# Edits to a minibinder against a Hymenobacter rhodanese domain-containing protein

The target was a rhodanese domain-containing protein from Hymenobacter.

Target sequence: MKRLLLMWSALLALVGCGSAQTTPDNRVTPAYAALLKTMYKNSVPTLSAGELAKLRQQQPQLTVLDTRTPAEYQVSHLAGARFVDYDSFNPEAVRDLSRDQPVVVYCSVGVRSERIGEQLKALGFRDVRNLYGGLFQWANEARPLVDAHGPTQRVHPYSALWGAWLTRGEKAYN

Starting binder sequence: QDEDEDIDYAGVSPEKIKALKKAMRKGIKEQFPDEFKNNPLYNEETIKRGLRIQLKEFLEFRRGR

The two are predicted to dock like this:
Amino acid sequence: MKRLLLMWSALLALVGCGSAQTTPDNRVTPAYAALLKTMYKNSVPTLSAGELAKLRQQQPQLTVLDTRTPAEYQVSHLAGARFVDYDSFNPEAVRDLSRDQPVVVYCSVGVRSERIGEQLKALGFRDVRNLYGGLFQWANEARPLVDAHGPTQRVHPYSALWGAWLTRGEKAYN
Amino acid sequence: QDEDEDIDYAGVSPEKIKALKKAMRKGIKEQFPDEFKNNPLYNEETIKRGLRIQLKEFLEFRRGR
């Protein structure tokens, strides 16, 4: 029994090390990637959730816009994200932002945020990137989310059917 | 067939709409919760109606409304 437990522990350590070396870039499932490929116009360059996480560490003041609805934002969002209501978006929401600073946009899956990203580019923003796979992919990778009270695992799924693409966390509407 | 006649495809090609429906159905099949699979209210017709709703929502997002 003691030797079997030691072998079991060594096996788990080896698997953990291997996983840590290979995981950062290919975490979008083939089914989700196929959906995103058909939904995106590709009018706005994308970055992965891993690239955004690294970029935020390097640039803590990076502007990240949550382009969903108030109900979705209130359930959870990226820490420090600025809320920009998709349904009522206008240039006033970003008037204070330099057109030369980098801006990342996101929504649930990346379609609404692509649309806002197009509008930002039309307003003269020179570096606009869309989070590939949206907040759902961020959550599916078990990355940190917050609400008004601190860290949370809750994610608003937009609807039952869109929520099929959200595979981690707790689905919540309020 | 009748369910697709009222949809405004917003300039998205028929080929892209077909690919999108295929991807949406595949995602539901792979990600569908077990409680939905065991519930008699979740039949093929209910899934088709849900896919139509999801497609309409996507097209609205694409148009910017």

Every structure and every change in binding described here came from prediction, with nothing measured at the bench.

## The two helices and the target's W162

The first mutant, Q31G/E60R/F61M, was predicted to be a stronger hit than the starting design and became the incumbent, the design on which further edits were made. On helix 2, M61 kept the phenylalanine's backbone hydrogen bond to target Y86 and its packing against target V111, R112, Y158 and W162. G31 only grazed target A164, where glutamine had packed, and R60 lost the glutamate's faint contact with target Y86. Elsewhere, binder M24 reached target W162, binder E57 reached target Y158, and binder R63 gained a backbone hydrogen bond to target R115. This mutant alone could not show which edit mattered.

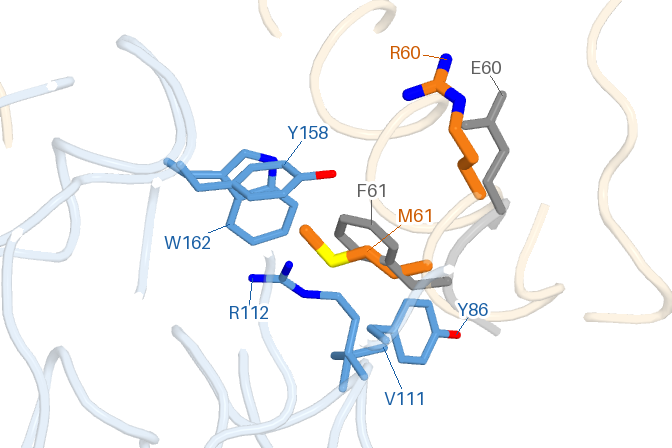
F61M and E60R with target Y86, V111, R112, Y158 and W162, showing old side chains in gray, new ones in orange and target residues in blue. These views use one predicted model apiece and draw its polar contacts as dashes; a bond that most other predictions lack is treated as absent in the text.

M24L/I53V/E57K came out far behind the incumbent in the prediction, with no reliable placement on the target. In the incumbent, M24 lay against target W162 and I53 against target L161, while E57 hydrogen-bonded to target S159 and W162. Lysine cannot accept hydrogen bonds as a carboxylate does, which made E57K a plausible cause, though it was never tried alone.

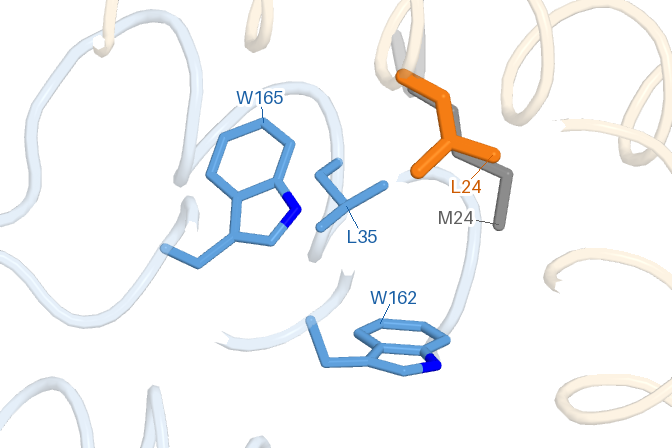
M24L laid onto the earlier design's pose, with target L35, W162 and W165.

The E57D mutant was expected to associate about as readily as the incumbent and was not kept. Aspartate, one methylene shorter, retained the packing against target Y158 and W162 and the hydrogen bond to W162, but lost the bond to target S159. Binder R62 also no longer held its charge near target K41. The S159 bond may have been dispensable, or its loss offset by reduced repulsion.

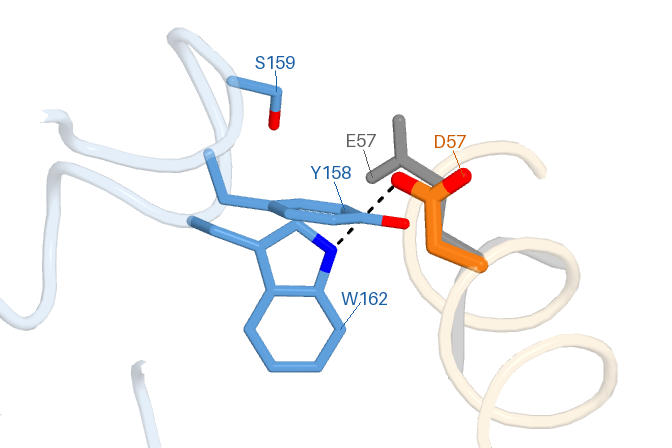
E57D with target Y158, S159 and W162, the old binder laid onto the new pose.

## Around the target's K41 and A164

With R62V, the modelled complex was looser than the incumbent's. Binder R62 had packed against target K41 despite their shared positive charge, whereas valine only brushed target V111 and R115. The packing of the long side chain was apparently worth more than the repulsion cost.

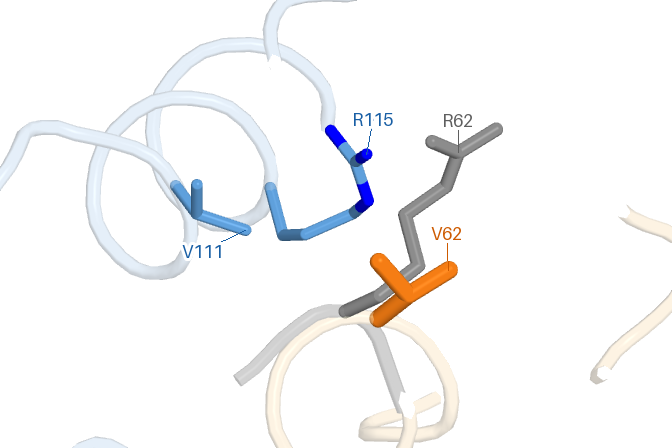
R62V with target V111 and R115, the old binder laid onto the new pose.

F32W, on helix 1, was harmful to predicted binding. Both aromatic side chains rested against target L161 and A164, so the contacts did not explain the loss. The larger indole may simply have fitted the space less well.

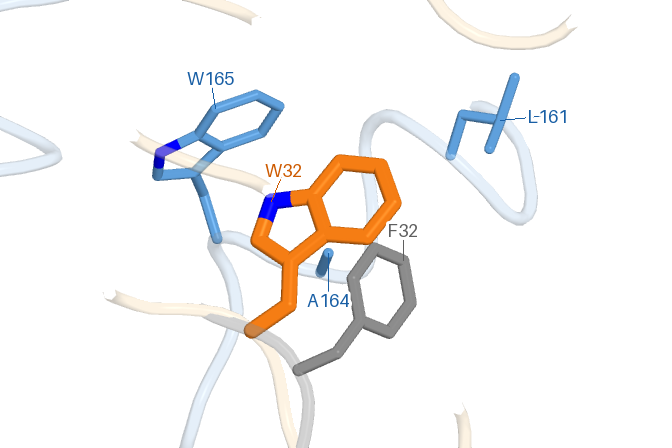
F32W with target L161, A164 and W165, the old binder laid onto the new pose.

After G31F, computed binding was about the same, and the incumbent stayed. Glycine had hardly reached target A164, while phenylalanine spread across target A164, W165 and T167. The position evidently had room for a ring, but covering more surface brought no clear benefit.

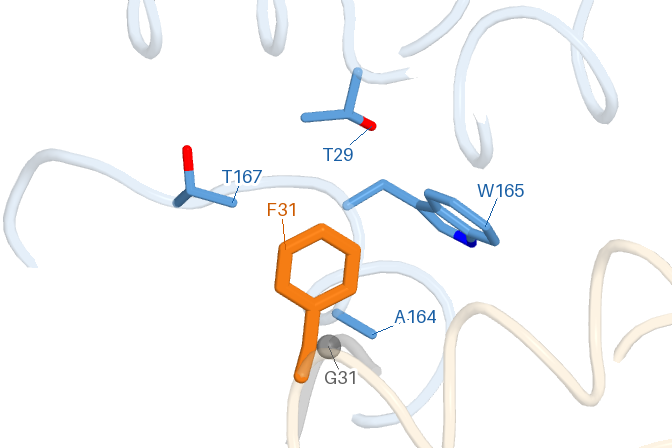
G31F with target T29, A164, W165 and T167.

The binder with A23F/F32W/R62F was a far weaker predicted hit than the incumbent, and its position on the target was uncertain. The original residues had packed against target L35 (from A23), L161 and A164 (from F32), and K41 (from R62). F32W had already hurt on its own, though less severely. A ring in place of the small A23 could have added crowding, but its effect could not be separated from the loss of R62.

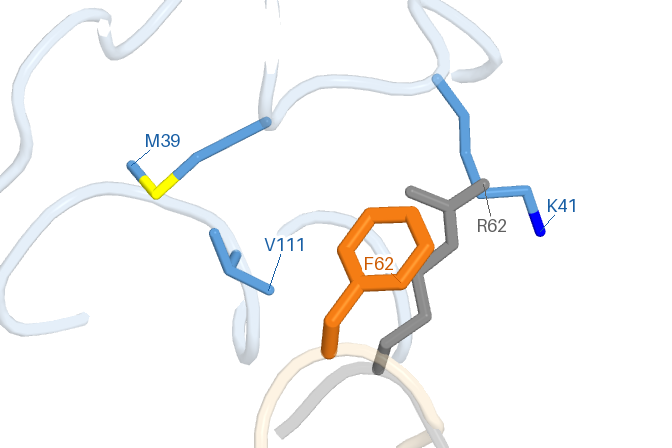
R62F laid onto the earlier design's pose, with target M39, K41 and V111.

A19S/F58W/R62H was predicted to fall behind the incumbent. S19, like alanine, only skimmed target T38. W58 kept the phenylalanine's packing against target M39, V111 and W162 and added a hydrogen bond to the M39 backbone. H62 stayed against target K41 and made a backbone hydrogen bond to it, and binder K16 bonded to the backbone of target T38. However, binder M24 lost target W162, and binder R63 lost its bond to target R115. The new hydrogen bonds seemingly failed to repay what the combined edits disturbed.

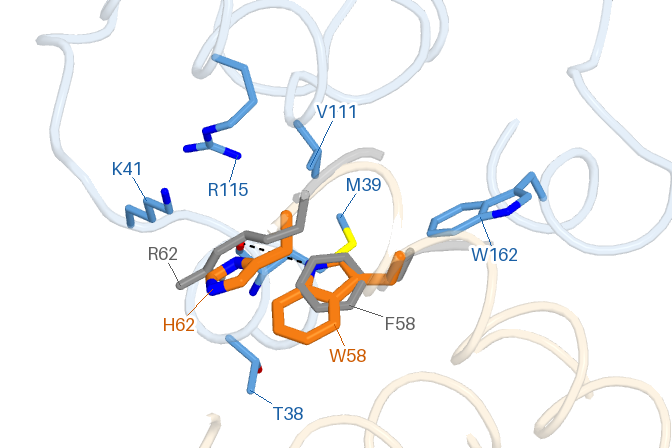
F58W and R62H with target T38, M39, K41, V111, R115 and W162.

The G27Q mutant was modelled as associating far less readily than the incumbent, and no trustworthy complex emerged. Binder G27 sat on helix 1, just within reach of target A164 and W165. A glycine with so little contact can still matter, because having no side chain lets a helix approach closely. Glutamine probably did not fit there.

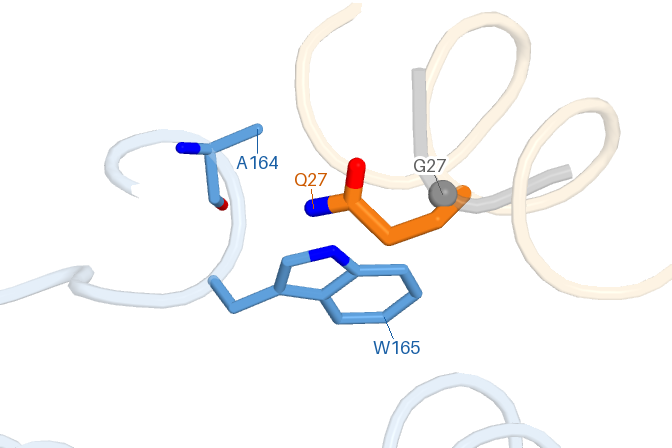
G27Q laid onto the earlier design's pose, with target A164 and W165.

## The C-terminal end of helix 2

With F32I/M61I/R62K, the complex was expected to be far looser than the incumbent's, and the binder could not be placed with confidence. The edits put β-branched residues where F32 had met target L161 and A164 and where M61 had met target V111, R112, Y158 and W162. They also changed the binder's partner for target K41. Any of these could have contributed.

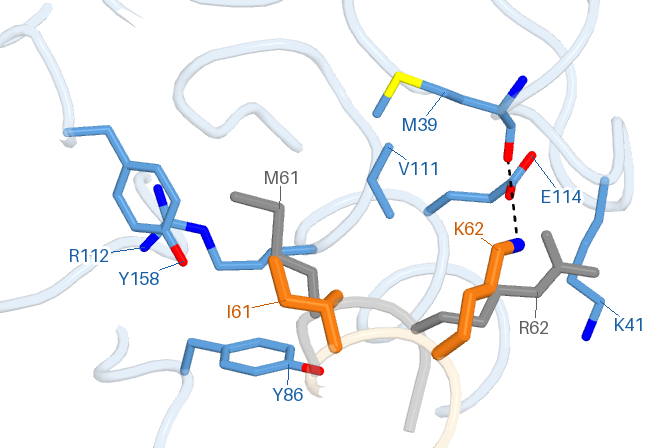
M61I and R62K with target M39, K41, Y86, V111, R112, E114 and Y158.

R62K alone was very harmful to predicted binding and likewise left no dependable bound arrangement. Lysine kept the positive charge that had lain near target K41, but lacked arginine's flat guanidinium group, with its broad packing surface and several hydrogen-bond donors. Keeping the repulsion while losing those advantages might explain why lysine fared worse than neutral valine, although there were no reliable new contacts to confirm this.

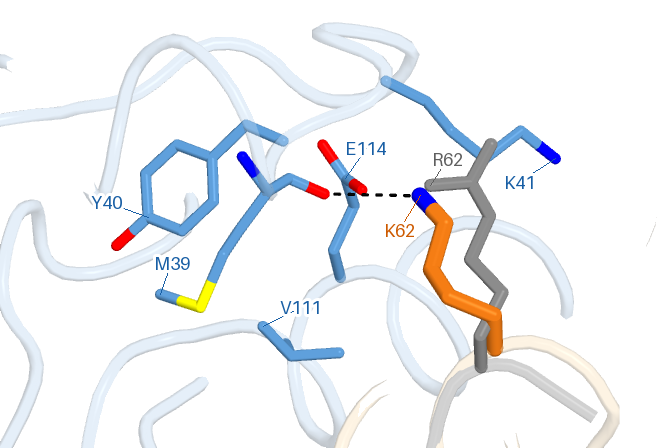
R62K with target M39, Y40, K41, V111 and E114.

After M61I alone, predicted binding was weaker than the incumbent's. Isoleucine still met target V111 and R112, but lost target Y158 and W162 and the backbone hydrogen bond to target Y86. Binder E57 and F58 also stopped packing against W162. A shorter side chain that branches next to the backbone probably could not match methionine's reach, and seemed to unsettle its neighbours too.

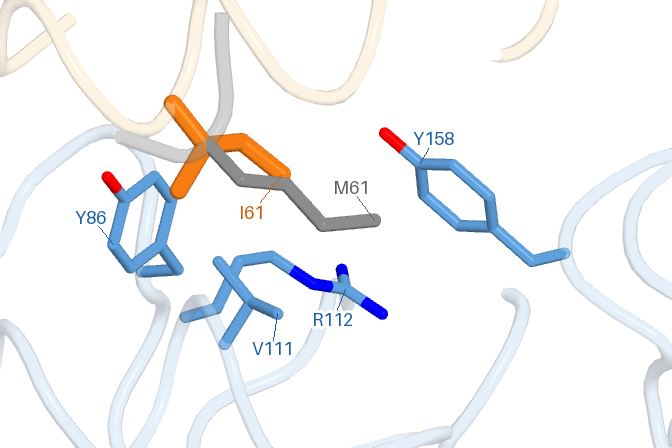
M61I with target Y86, V111, R112 and Y158, the old binder laid onto the new pose.

## The hydrophobic face and its surroundings

The binder with L20I was predicted to be a comparable hit to the incumbent, which stayed in place. Leucine had lain against target T38 and M39, and isoleucine kept only T38. This part of helix 1 appeared to tolerate a change of shape.

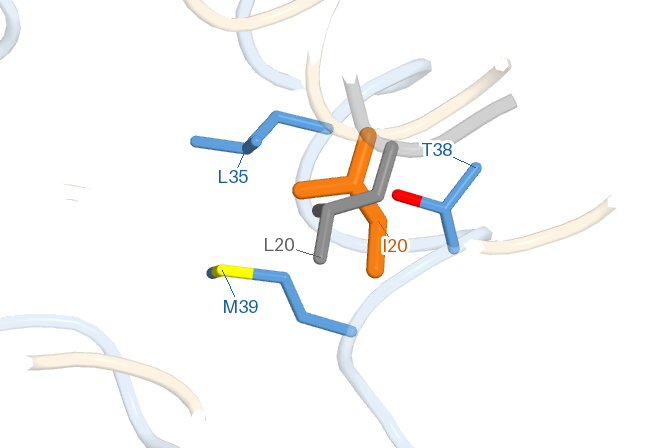
L20I with target L35, T38 and M39.

I47L came out ahead in the prediction, and this mutant became the incumbent. Neither residue made lasting contact with the target, so the interface offered no direct explanation. Leucine generally suits a helix better than isoleucine does, and it may have steadied helix 2 or improved packing within the binder.

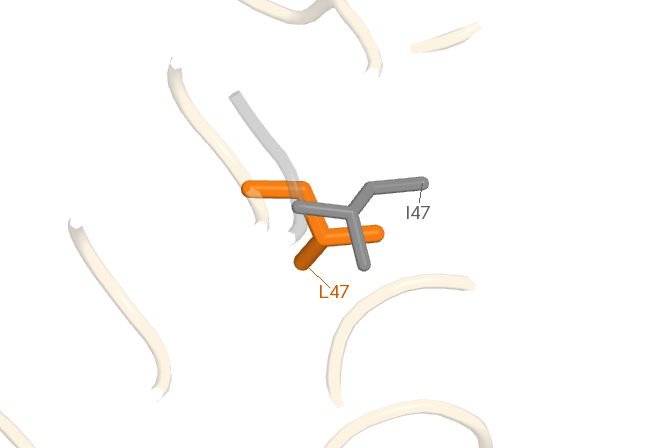
I47L, with no target residue near enough to be drawn.

The M61F mutant, which restored the starting residue, was predicted to associate less readily than the new incumbent. Phenylalanine kept the backbone hydrogen bond to target Y86 and the packing against target V111, R112 and Y158, but missed W162. Binder M24 also lost target W162, and binder E57 lost its bond to target S159. A new salt bridge between binder R60 and target D87 did not make up the difference. This single reversal suggested that methionine had contributed to the first mutant's gain, perhaps by flexing to fit where a rigid ring could not.

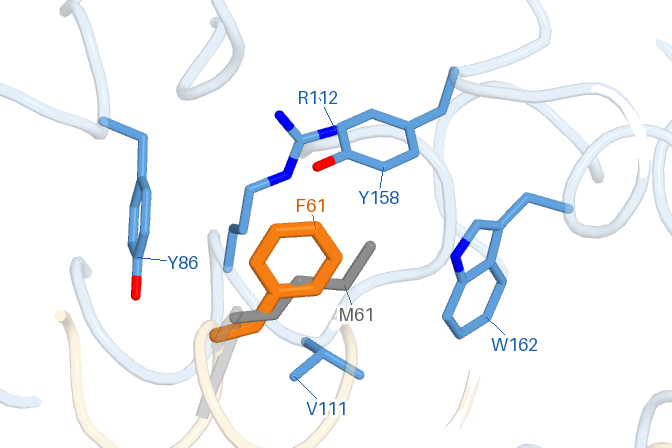
M61F with target Y86, V111, R112, Y158 and W162.

With G50A, the computed complex was looser than the incumbent's. Alanine pressed against target L161, which glycine had only grazed, and binder M24, K26 and I53 gained contacts with target L35, A31 and L161, respectively. These gains did not explain the outcome. Possibly the added methyl group nudged the helices into a less favorable seat.

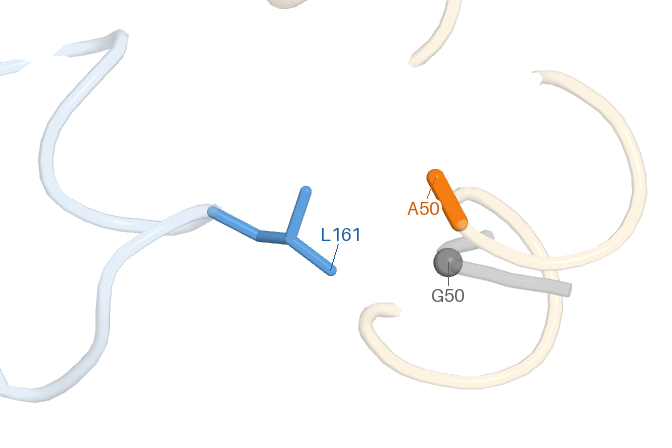
G50A with target L161.

P33A was beneficial to predicted binding and was carried forward into the incumbent. Neither proline nor alanine touched the target consistently, so any effect was presumably indirect. Proline restricts the backbone and lacks an amide hydrogen, and alanine may have let helix 1 position the adjacent F32 more comfortably.

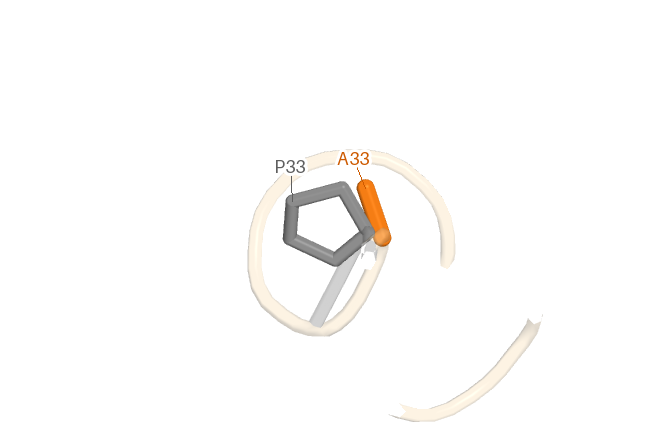
P33A, with no target residue near enough to be drawn.

After I28M, modelled binding was weaker than that of the incumbent carrying P33A. Isoleucine had packed against target L161 and W165, and methionine kept only L161. Binder M24 gained target L35, but both it and binder Q54 lost target W165, and binder F32 lost target L161. The compact, branched isoleucine seemed to support this whole cluster, in contrast to binder position 61, where methionine was preferred.

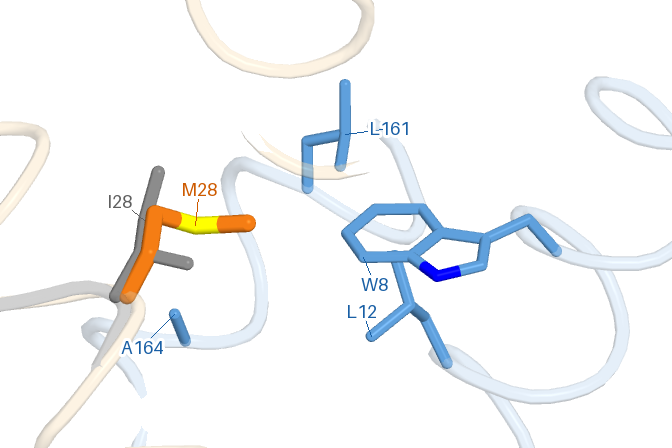
I28M with target W8, L12, L161 and A164, the old binder laid onto the new pose.

## The interface as a whole

The best design of the series carried Q31G/P33A/I47L/E60R/F61M. It ranked far above the start in predicted binding, and its interface was modelled with confidence.

Final binder sequence: QDEDEDIDYAGVSPEKIKALKKAMRKGIKEGFADEFKNNPLYNEETLKRGLRIQLKEFLRMRRGR

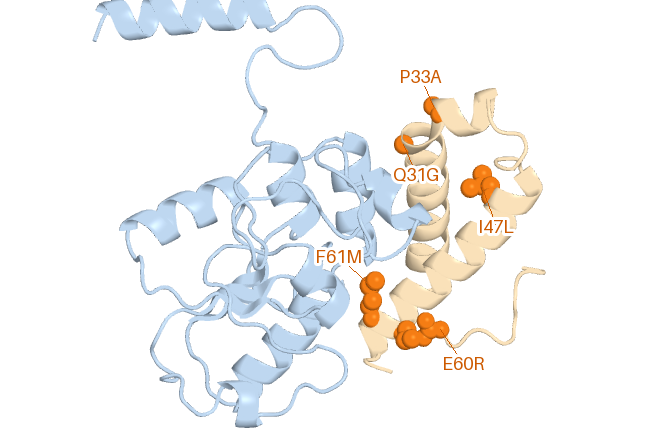
The whole final complex, with the target in pale blue, the binder in pale orange and the side chains that differ from the start as orange spheres.

The predictions favored a binder that fitted closely around the target's hydrophobic L161, W162 and W165. On helix 1, M24, I28 and F32 covered this patch, with isoleucine preferred to methionine at 28 and phenylalanine to tryptophan at 32. Binder L20 and A23 extended the face to target L35, T38 and M39, and isoleucine served about equally at 20.

On helix 2, Q54 hydrogen-bonded to the backbone of target L161, and F58 packed against target M39, V111 and W162. Either acidic residue at 57 kept the hydrogen bond to W162. The predictions favored flexible methionine at 61 over isoleucine or phenylalanine, and arginine at 62 over valine or lysine. In the final model, R62 lay against target K41 and bonded to the backbone of target M39, while R63 made a backbone hydrogen bond to target R115.

Away from the interface, the predictions favored helix-friendly alanine at binder position 33 and leucine at 47. They argued against filling the space beside binder G27 or G50, against assuming that a swap such as R62K is safe because it preserves charge, and against judging an edit by its added contacts without checking what happened to the packing around it.